The target is thioredoxin domain-containing protein 17 from Anoplura, the sucking lice, and the sequence used may be a single domain of it. Its site combines an exposed loop with short helical stretches.

Target sequence: MITHHKVDGYENFLKLLGIIDCKGTVILYFCGSPNPVGLSWNPKCNRSGPIVHSVLKKNERKNFHFVHVGVGTYNEWNDPFCPFKTHKDIQLKHLPTIIYWRKPTRLCGTECCDQEKVNQMIENLP

Starting design, a 94-residue helical minibinder: EKFKIKSEEDVELLLKILKEAFEKASKIIEEKGIEDENEIWSIVESLVNEEKEKYNFDEEMAEFFISVVFNMIEDGYSDEYLKSLLEKYREIKN

Modelled complex:
């Protein structure tokens, strides 16, 4: 069963990651934070969301943590000191980004909108 | 005195304002061959901020309008979609 988490902001992300890191497989999905109607300011995030959730639904019996992380507003993301860009193991360069935590595998930007690439990542989880 | 979306008339006004902002932004982008997403955001932000000053939108509302127009530049314009987003925003904020 997939355990779904949703967090917004760097400090909340660190707190959650610290709790779940030892509990199994973790997939991180980083997006521009949602506005009041639930859409990201980033169009690629809005395009990738339905694709990612479709793949998760097909794989709902797999055991892993899926974390939807809001990285902030447009201005927070484009701040040169954005902590998601400087974190030694995250080092985000693009949005959206999907990271298989503690493995070298990640999908960046438009790769997260490619259903075959998202399928490959999720279907190959243990 | 900050602008609030209280009625269908407010939604129709914003539809016109944001459609016009989208059309102006699209023209500038097309004429100058702009492809950089940060430049596109800046153009949209400038146009929305003119309306923000005229109608007294708060910061959250202005950011929402900027993001909506920015997304339509990428995904295409739809009156029905834009109206649905404005109605949803109105419902949430009331």
């Amino acid at each position: 069963m997939i355990t779904h988490h949703k967090v917004d902001g760097y400090e909340n992300f660190l707190k959650l990651l610290g709790i779940i890191d030892c509990k199994g497989t973790v997939i991180l999905y980083f997006c521009g934070s949602p506005n009041p109607v639930g859409l990201s300011w980033n169009p690629k995030c809005n395009r990738s969301g339905p694709i990612v959730h479709s793949v998760l639904k097909k794989n709902e019996r797999k055991n892993f943590h899926f974390v939807h992380v809001g990285v902030g507003t447009y201005n927070e993301w484009n701040d040169p000191f954005c902590p998601f860009k400087t974190h030694k193991d995250i080092q985000l360069k693009h949005l959206p980004t999907i990271i298989y935590w503690r493995k070298p595998t990640r999908l960046c930007g438009t790769e997260c909108c490619d259903q075959e690439k998202v399928n490959q990542m999720i279907e190959n989880l243990p | 005195e900050k602008f609030k979306i209280k009625s269908e008339e407010d939604v129709e006004l914003l539809l016109k304002i944001l459609k016009e902002a989208f059309e102006k932004a699209s023209k500038i982008i097309e004429e100058k061959g702009i492809e950089d997403e940060n430049e596109i955001w800046s153009i949209v932000e400038s146009l929305v901020n003119e309306e923000k000053e005229k109608y007294n939108f708060d910061e959250e509302m202005a950011e929402f309008f900027i993001s909506v127009v920015f997304n339509m530049i990428e995904d295409g314009y739809s009156d029905e979609y834009l109206k649905s987003l404005l109605e949803k925003y109105r419902e949430i904020k009331n």

Binder helix 2 meets target W41, K44 and Y74. Helix 3 runs along the target from N35 to R47, and helix 4 covers target P36, V37 and L39. All structures and outcomes here are computed rather than measured, so each ranking is a prediction of binding. Every step swaps binder residues in the working design, the best so far, which changes only when a step ranks higher.

F64→E + E74→Y ranks lower. Binder F64 rests against target N35 and V37, whereas glutamate only grazes N35 and P36. Y74 keeps the old contact with target P43, and binder Y89 gains a hydrogen bond to N35. A charge beside the nonpolar loop residues may be costly, though neither swap is isolated.

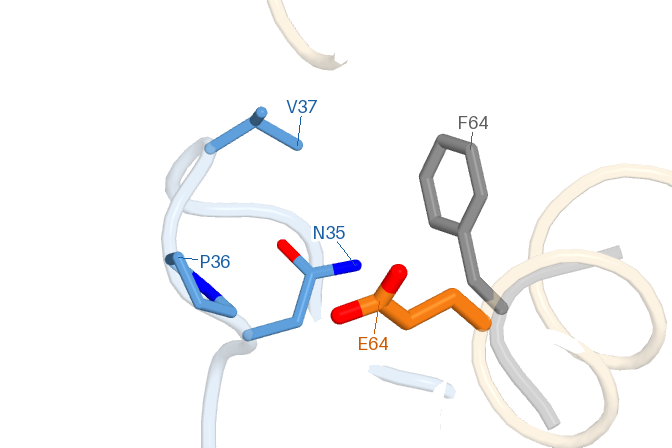
F64→E near target N35, P36 and V37, with the old side chain gray, the new one orange and the target's residues blue. Here and below, any dashes link polar atoms that lie close in one sampled model; only those that persist from model to model count as bonds in the text.

F64→P + L85→F ranks far lower. Proline keeps target N35 but loses V37, while F85 reaches V37 as well as L39. Binder E63 and V68 also gain contacts. Proline lacks a backbone hydrogen-bond donor and may disturb helix 3, outweighing those gains.

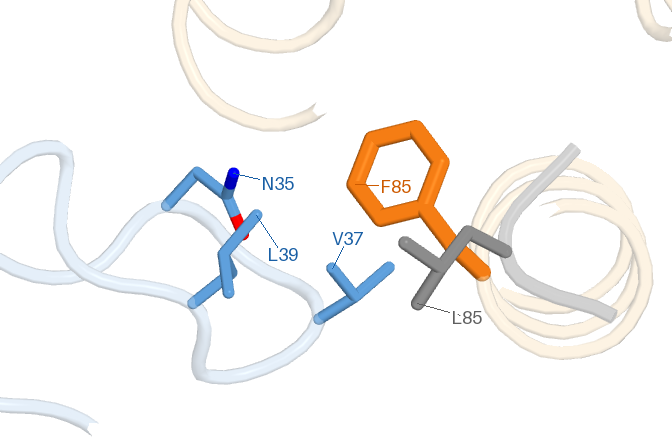
L85→F with target N35, V37 and L39.

With N38→Y + I92→F, the design falls far down the ranking. Binder N38 hydrogen-bonds to target Y74; tyrosine instead lies against Y74 and N78 and bonds to N78. F92 retains target P36 but gives up V37. Either ring could be responsible.

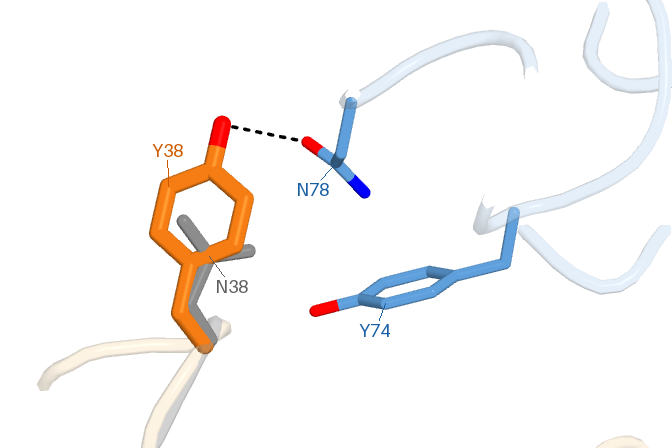
N38→Y with target Y74 and N78.

N38→V alone also ranks far lower. Valine only brushes target Y74 and cannot make asparagine's hydrogen bond, suggesting that this spot suits a polar group.

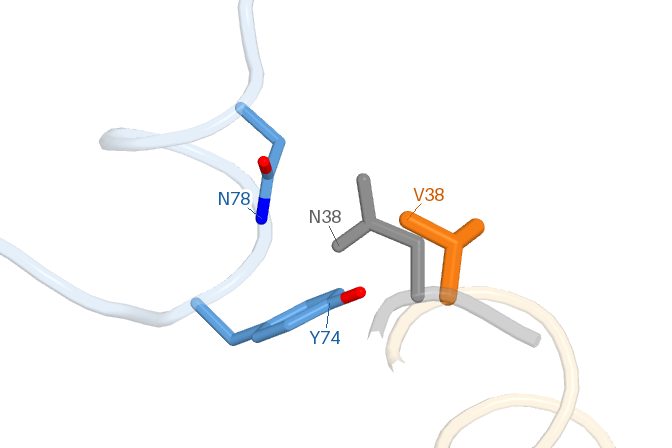
N38→V near target Y74 and N78.

K88→F ranks far lower too. Binder K88 leans on target V37, but phenylalanine finds no stable contact. A rigid ring apparently cannot stand in for lysine's long, flexible chain.

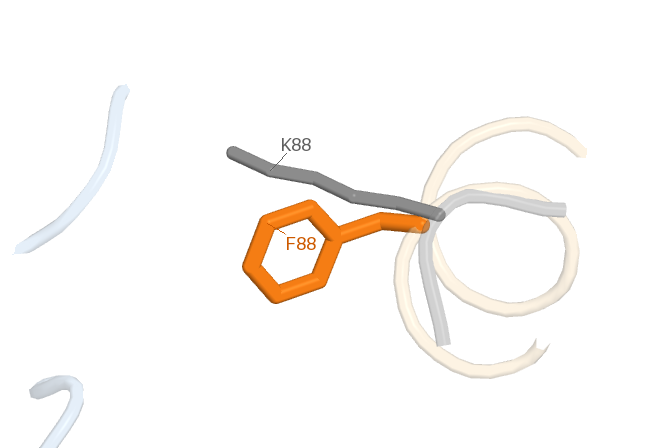
K88→F, with the old binder overlaid on the new pose and no target residue near enough to draw.

D75→N ranks higher and becomes the working design. Aspartate's salt bridge to target R47 gives way to hydrogen bonds with R47 and the backbone of P43. An amide can donate as well as accept, which probably lets it serve both partners. Nearby, binder N71 shifts its packing from P43 to L39.

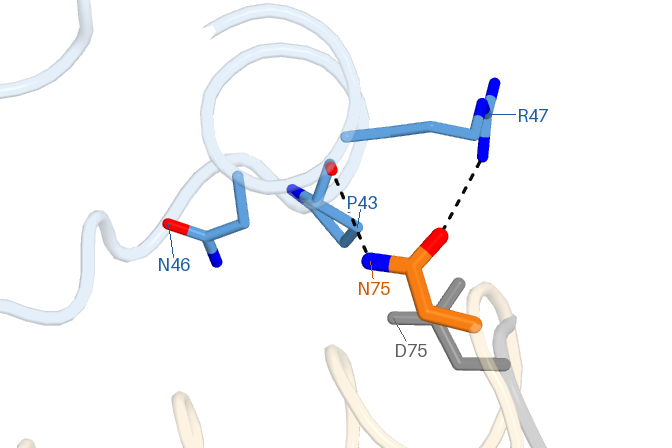
D75→N with target P43, N46 and R47.

N38→Y + Y89→I ranks lower. Y38 again contacts target Y74 and N78 at the expense of the hydrogen bond to Y74, while I89 still touches V37. Both pairs containing Y38 have lost ground, but its own share is unknown.

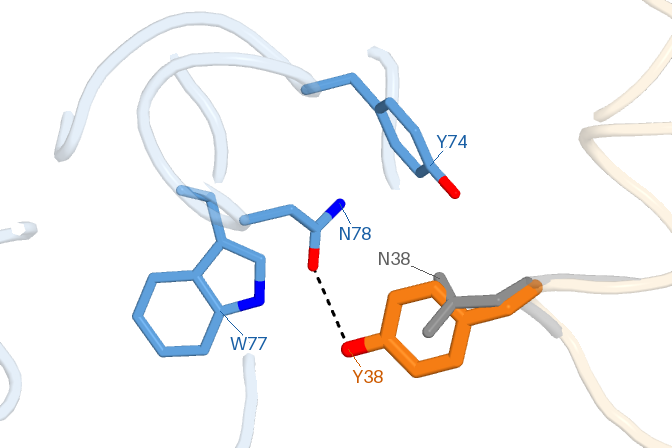
N38→Y with target Y74, W77 and N78.

The pair E60→I + K88→L ranks far lower. Position 60 hardly reaches target P36 either way. In the working design, K88 both touches V37 and hydrogen-bonds to its backbone, and leucine keeps only the nonpolar contact. That loss is a plausible cause, although binder I92 also lets go of P36.

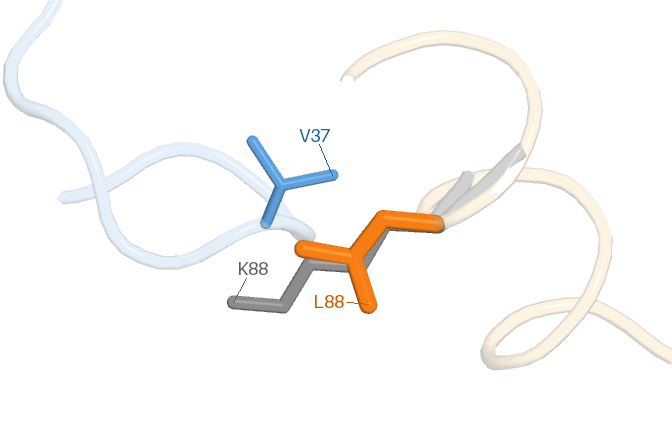
K88→L beside target V37.

F64→T leaves the ranking about level and is not kept. Threonine holds target N35 and loses V37, while binder E60 and Y89 settle against P36 and L85 against V37. These neighbours may compensate for the missing ring.

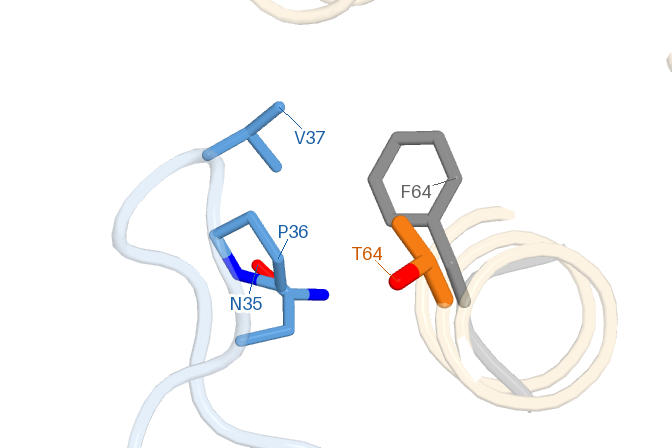
F64→T near target N35, P36 and V37.

S67→I + N75→D ranks lower. Isoleucine adds target L39 to serine's contact with target W41. Aspartate restores the R47 salt bridge but drops the bond to the P43 backbone. Undoing the earlier gain could explain the result, so I67 cannot be judged separately.

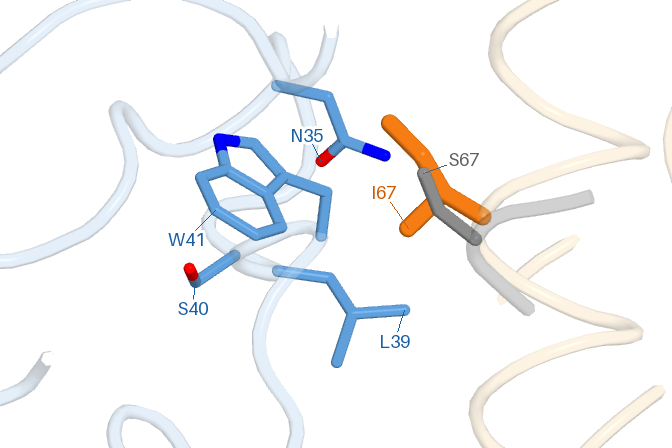
S67→I with target N35, L39, S40 and W41.

On its own, K88→V ranks lower. Valine still touches target V37 but cannot bond to its backbone. Binder N71 gains backbone bonds to target S40 and W41 without rescuing the design, which again points to the value of lysine's amine.

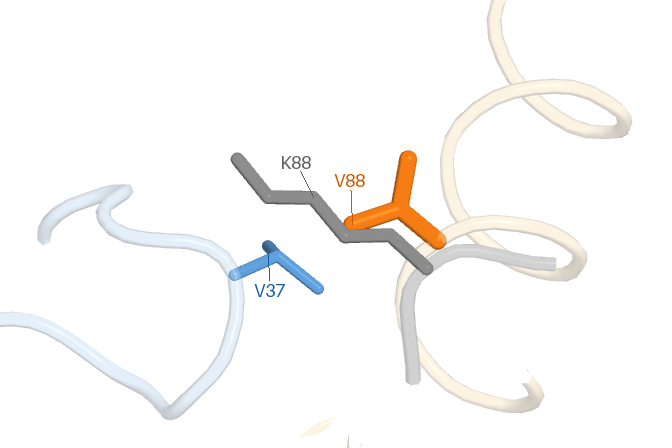
K88→V beside target V37.

L85→M + K88→W ranks far lower. Methionine sits against target V37 and L39, which leucine only skims, but tryptophan loses both of lysine's interactions with V37. The binder also docks differently, so the result is hard to assign to any local contact.

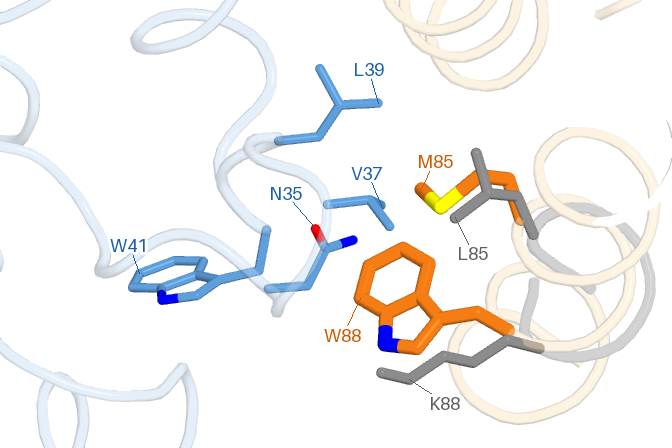
L85→M + K88→W near target N35, V37, L39 and W41, with the old binder overlaid on the new pose.

E60→L makes little difference to the ranking and is set aside. Glutamate's marginal contact with target P36 disappears, and leucine makes no lasting one. The position seems peripheral, which makes K88→L the likelier culprit in the earlier pair.

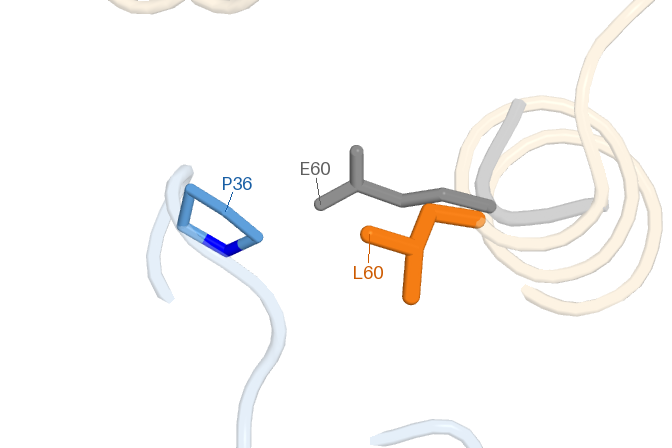
E60→L near target P36.

W41→L + E63→N ranks far lower. Beforehand, binder W41 nestles against target W41 and Y74, while binder E63 scarcely meets target N75. Afterwards, the complex cannot be modelled with confidence, so there are no new contacts to read. Losing the large aromatic surface is the likelier cause, though it is not tested alone.

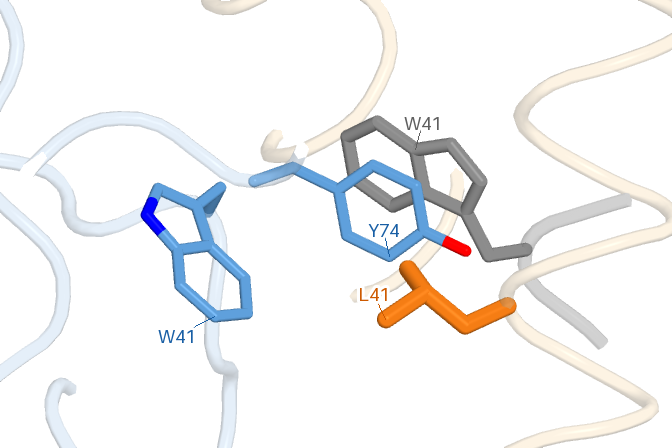
Binder W41→L near target W41 and Y74.

After E37→M + Y89→F, the ranking is essentially unchanged, and neither swap is carried forward. Methionine trades a salt bridge with target K44 for contact with target W41, and F89 stays on V37. The salt bridge and the tyrosine hydroxyl look dispensable, unless the two effects cancel.

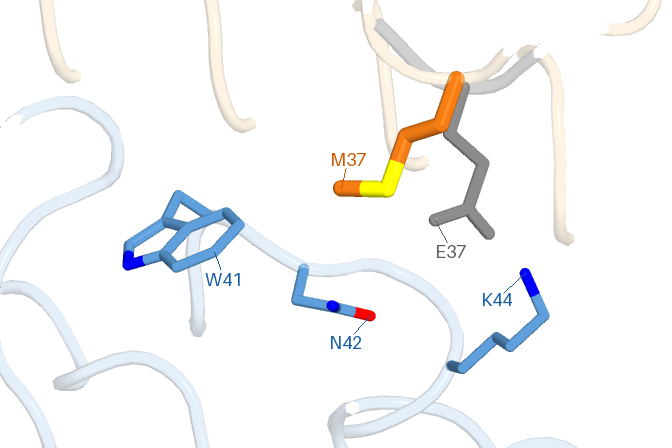
E37→M with target W41, N42 and K44.

N38→T ranks about the same and is not adopted. Like valine, threonine only brushes target Y74, so the hydrogen bond alone cannot explain valine's large drop. Threonine's polarity may matter, but the two swaps are made in different working designs, and the contacts do not settle it.

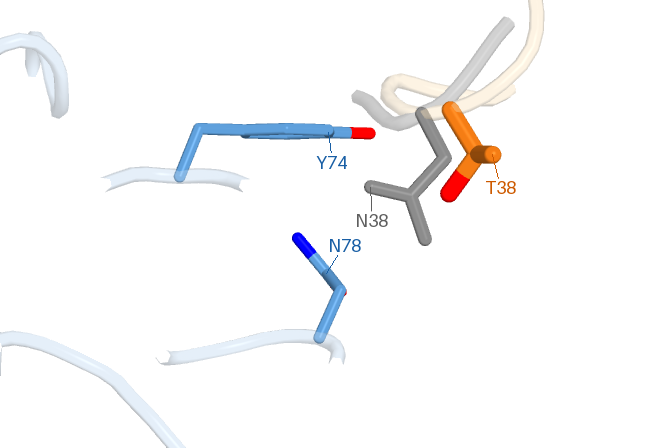
N38→T near target Y74 and N78.

F64→Y ranks lower. Tyrosine keeps the contacts with target N35 and V37, but binder Y89 loses V37. Since the smaller threonine is tolerated, the added hydroxyl may crowd this part of the interface.

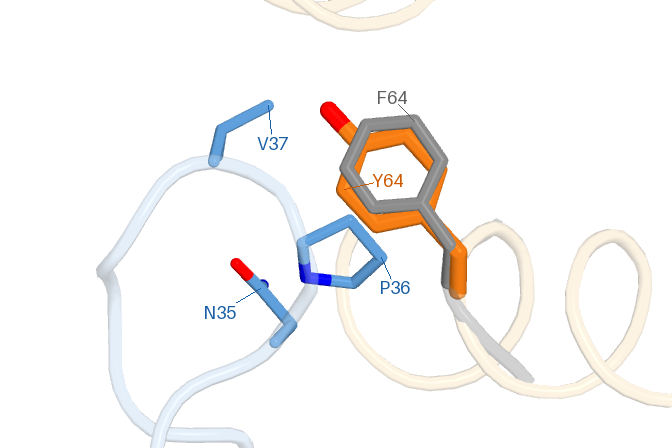
F64→Y with target N35, P36 and V37.

S67→V + E74→G ranks higher and becomes the working design. Valine contacts target L39 as well as target W41, a good chemical match for both. Glycine largely gives up target P43, but binder N71 and N75 now press against it, and N71 bonds to the S40 backbone. Better nonpolar packing or extra room around P43 could each contribute.

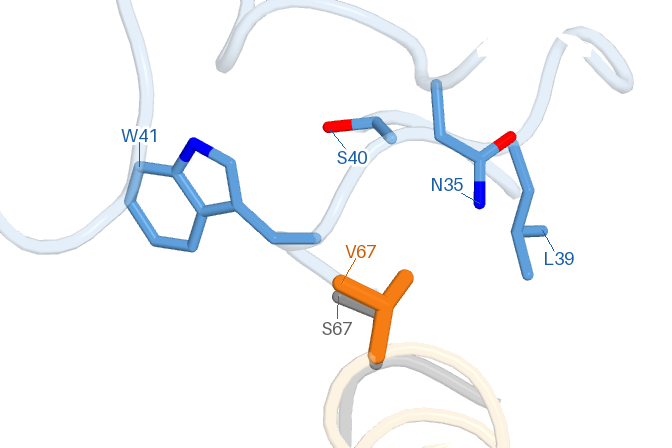
S67→V with target N35, L39, S40 and W41.

The best design overall carries S67→V + E74→G + D75→N. It ranks higher than the start, and its interface is predicted with confidence.

Final sequence: EKFKIKSEEDVELLLKILKEAFEKASKIIEEKGIEDENEIWSIVESLVNEEKEKYNFDEEMAEFFIVVVFNMIGNGYSDEYLKSLLEKYREIKN

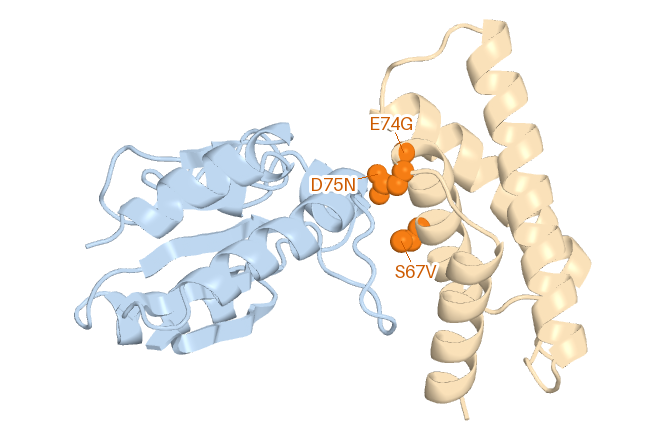
The final complex, with the target pale blue, the binder pale orange and the side chains that differ from the start as orange spheres.

The predictions favor a binder that covers the target's nonpolar side chains while hydrogen-bonding to the backbone between them. On helix 2, that means keeping W41 against target W41 and Y74, and a small polar residue, asparagine or threonine, at 38. On helix 3, the favored arrangement has V67 against target L39 and W41, accompanied by G74, with F70 on P43. Binder N71 bonds to target S40 and N46, and position 75 does better with an amide bridging P43 and R47 than with a charge. On helix 4, K88, Y89 and I92 surround target V37, and every design that replaces the lysine ranks lower.

Positions 37 and 60 appear more forgiving, and 64 accepts phenylalanine or threonine. The predictions argue against hydrophobic replacements at 88, valine at 38 and tyrosine at 64. On the weaker evidence of paired swaps, they also discourage tyrosine at 38, proline or glutamate at 64, and shrinking binder W41.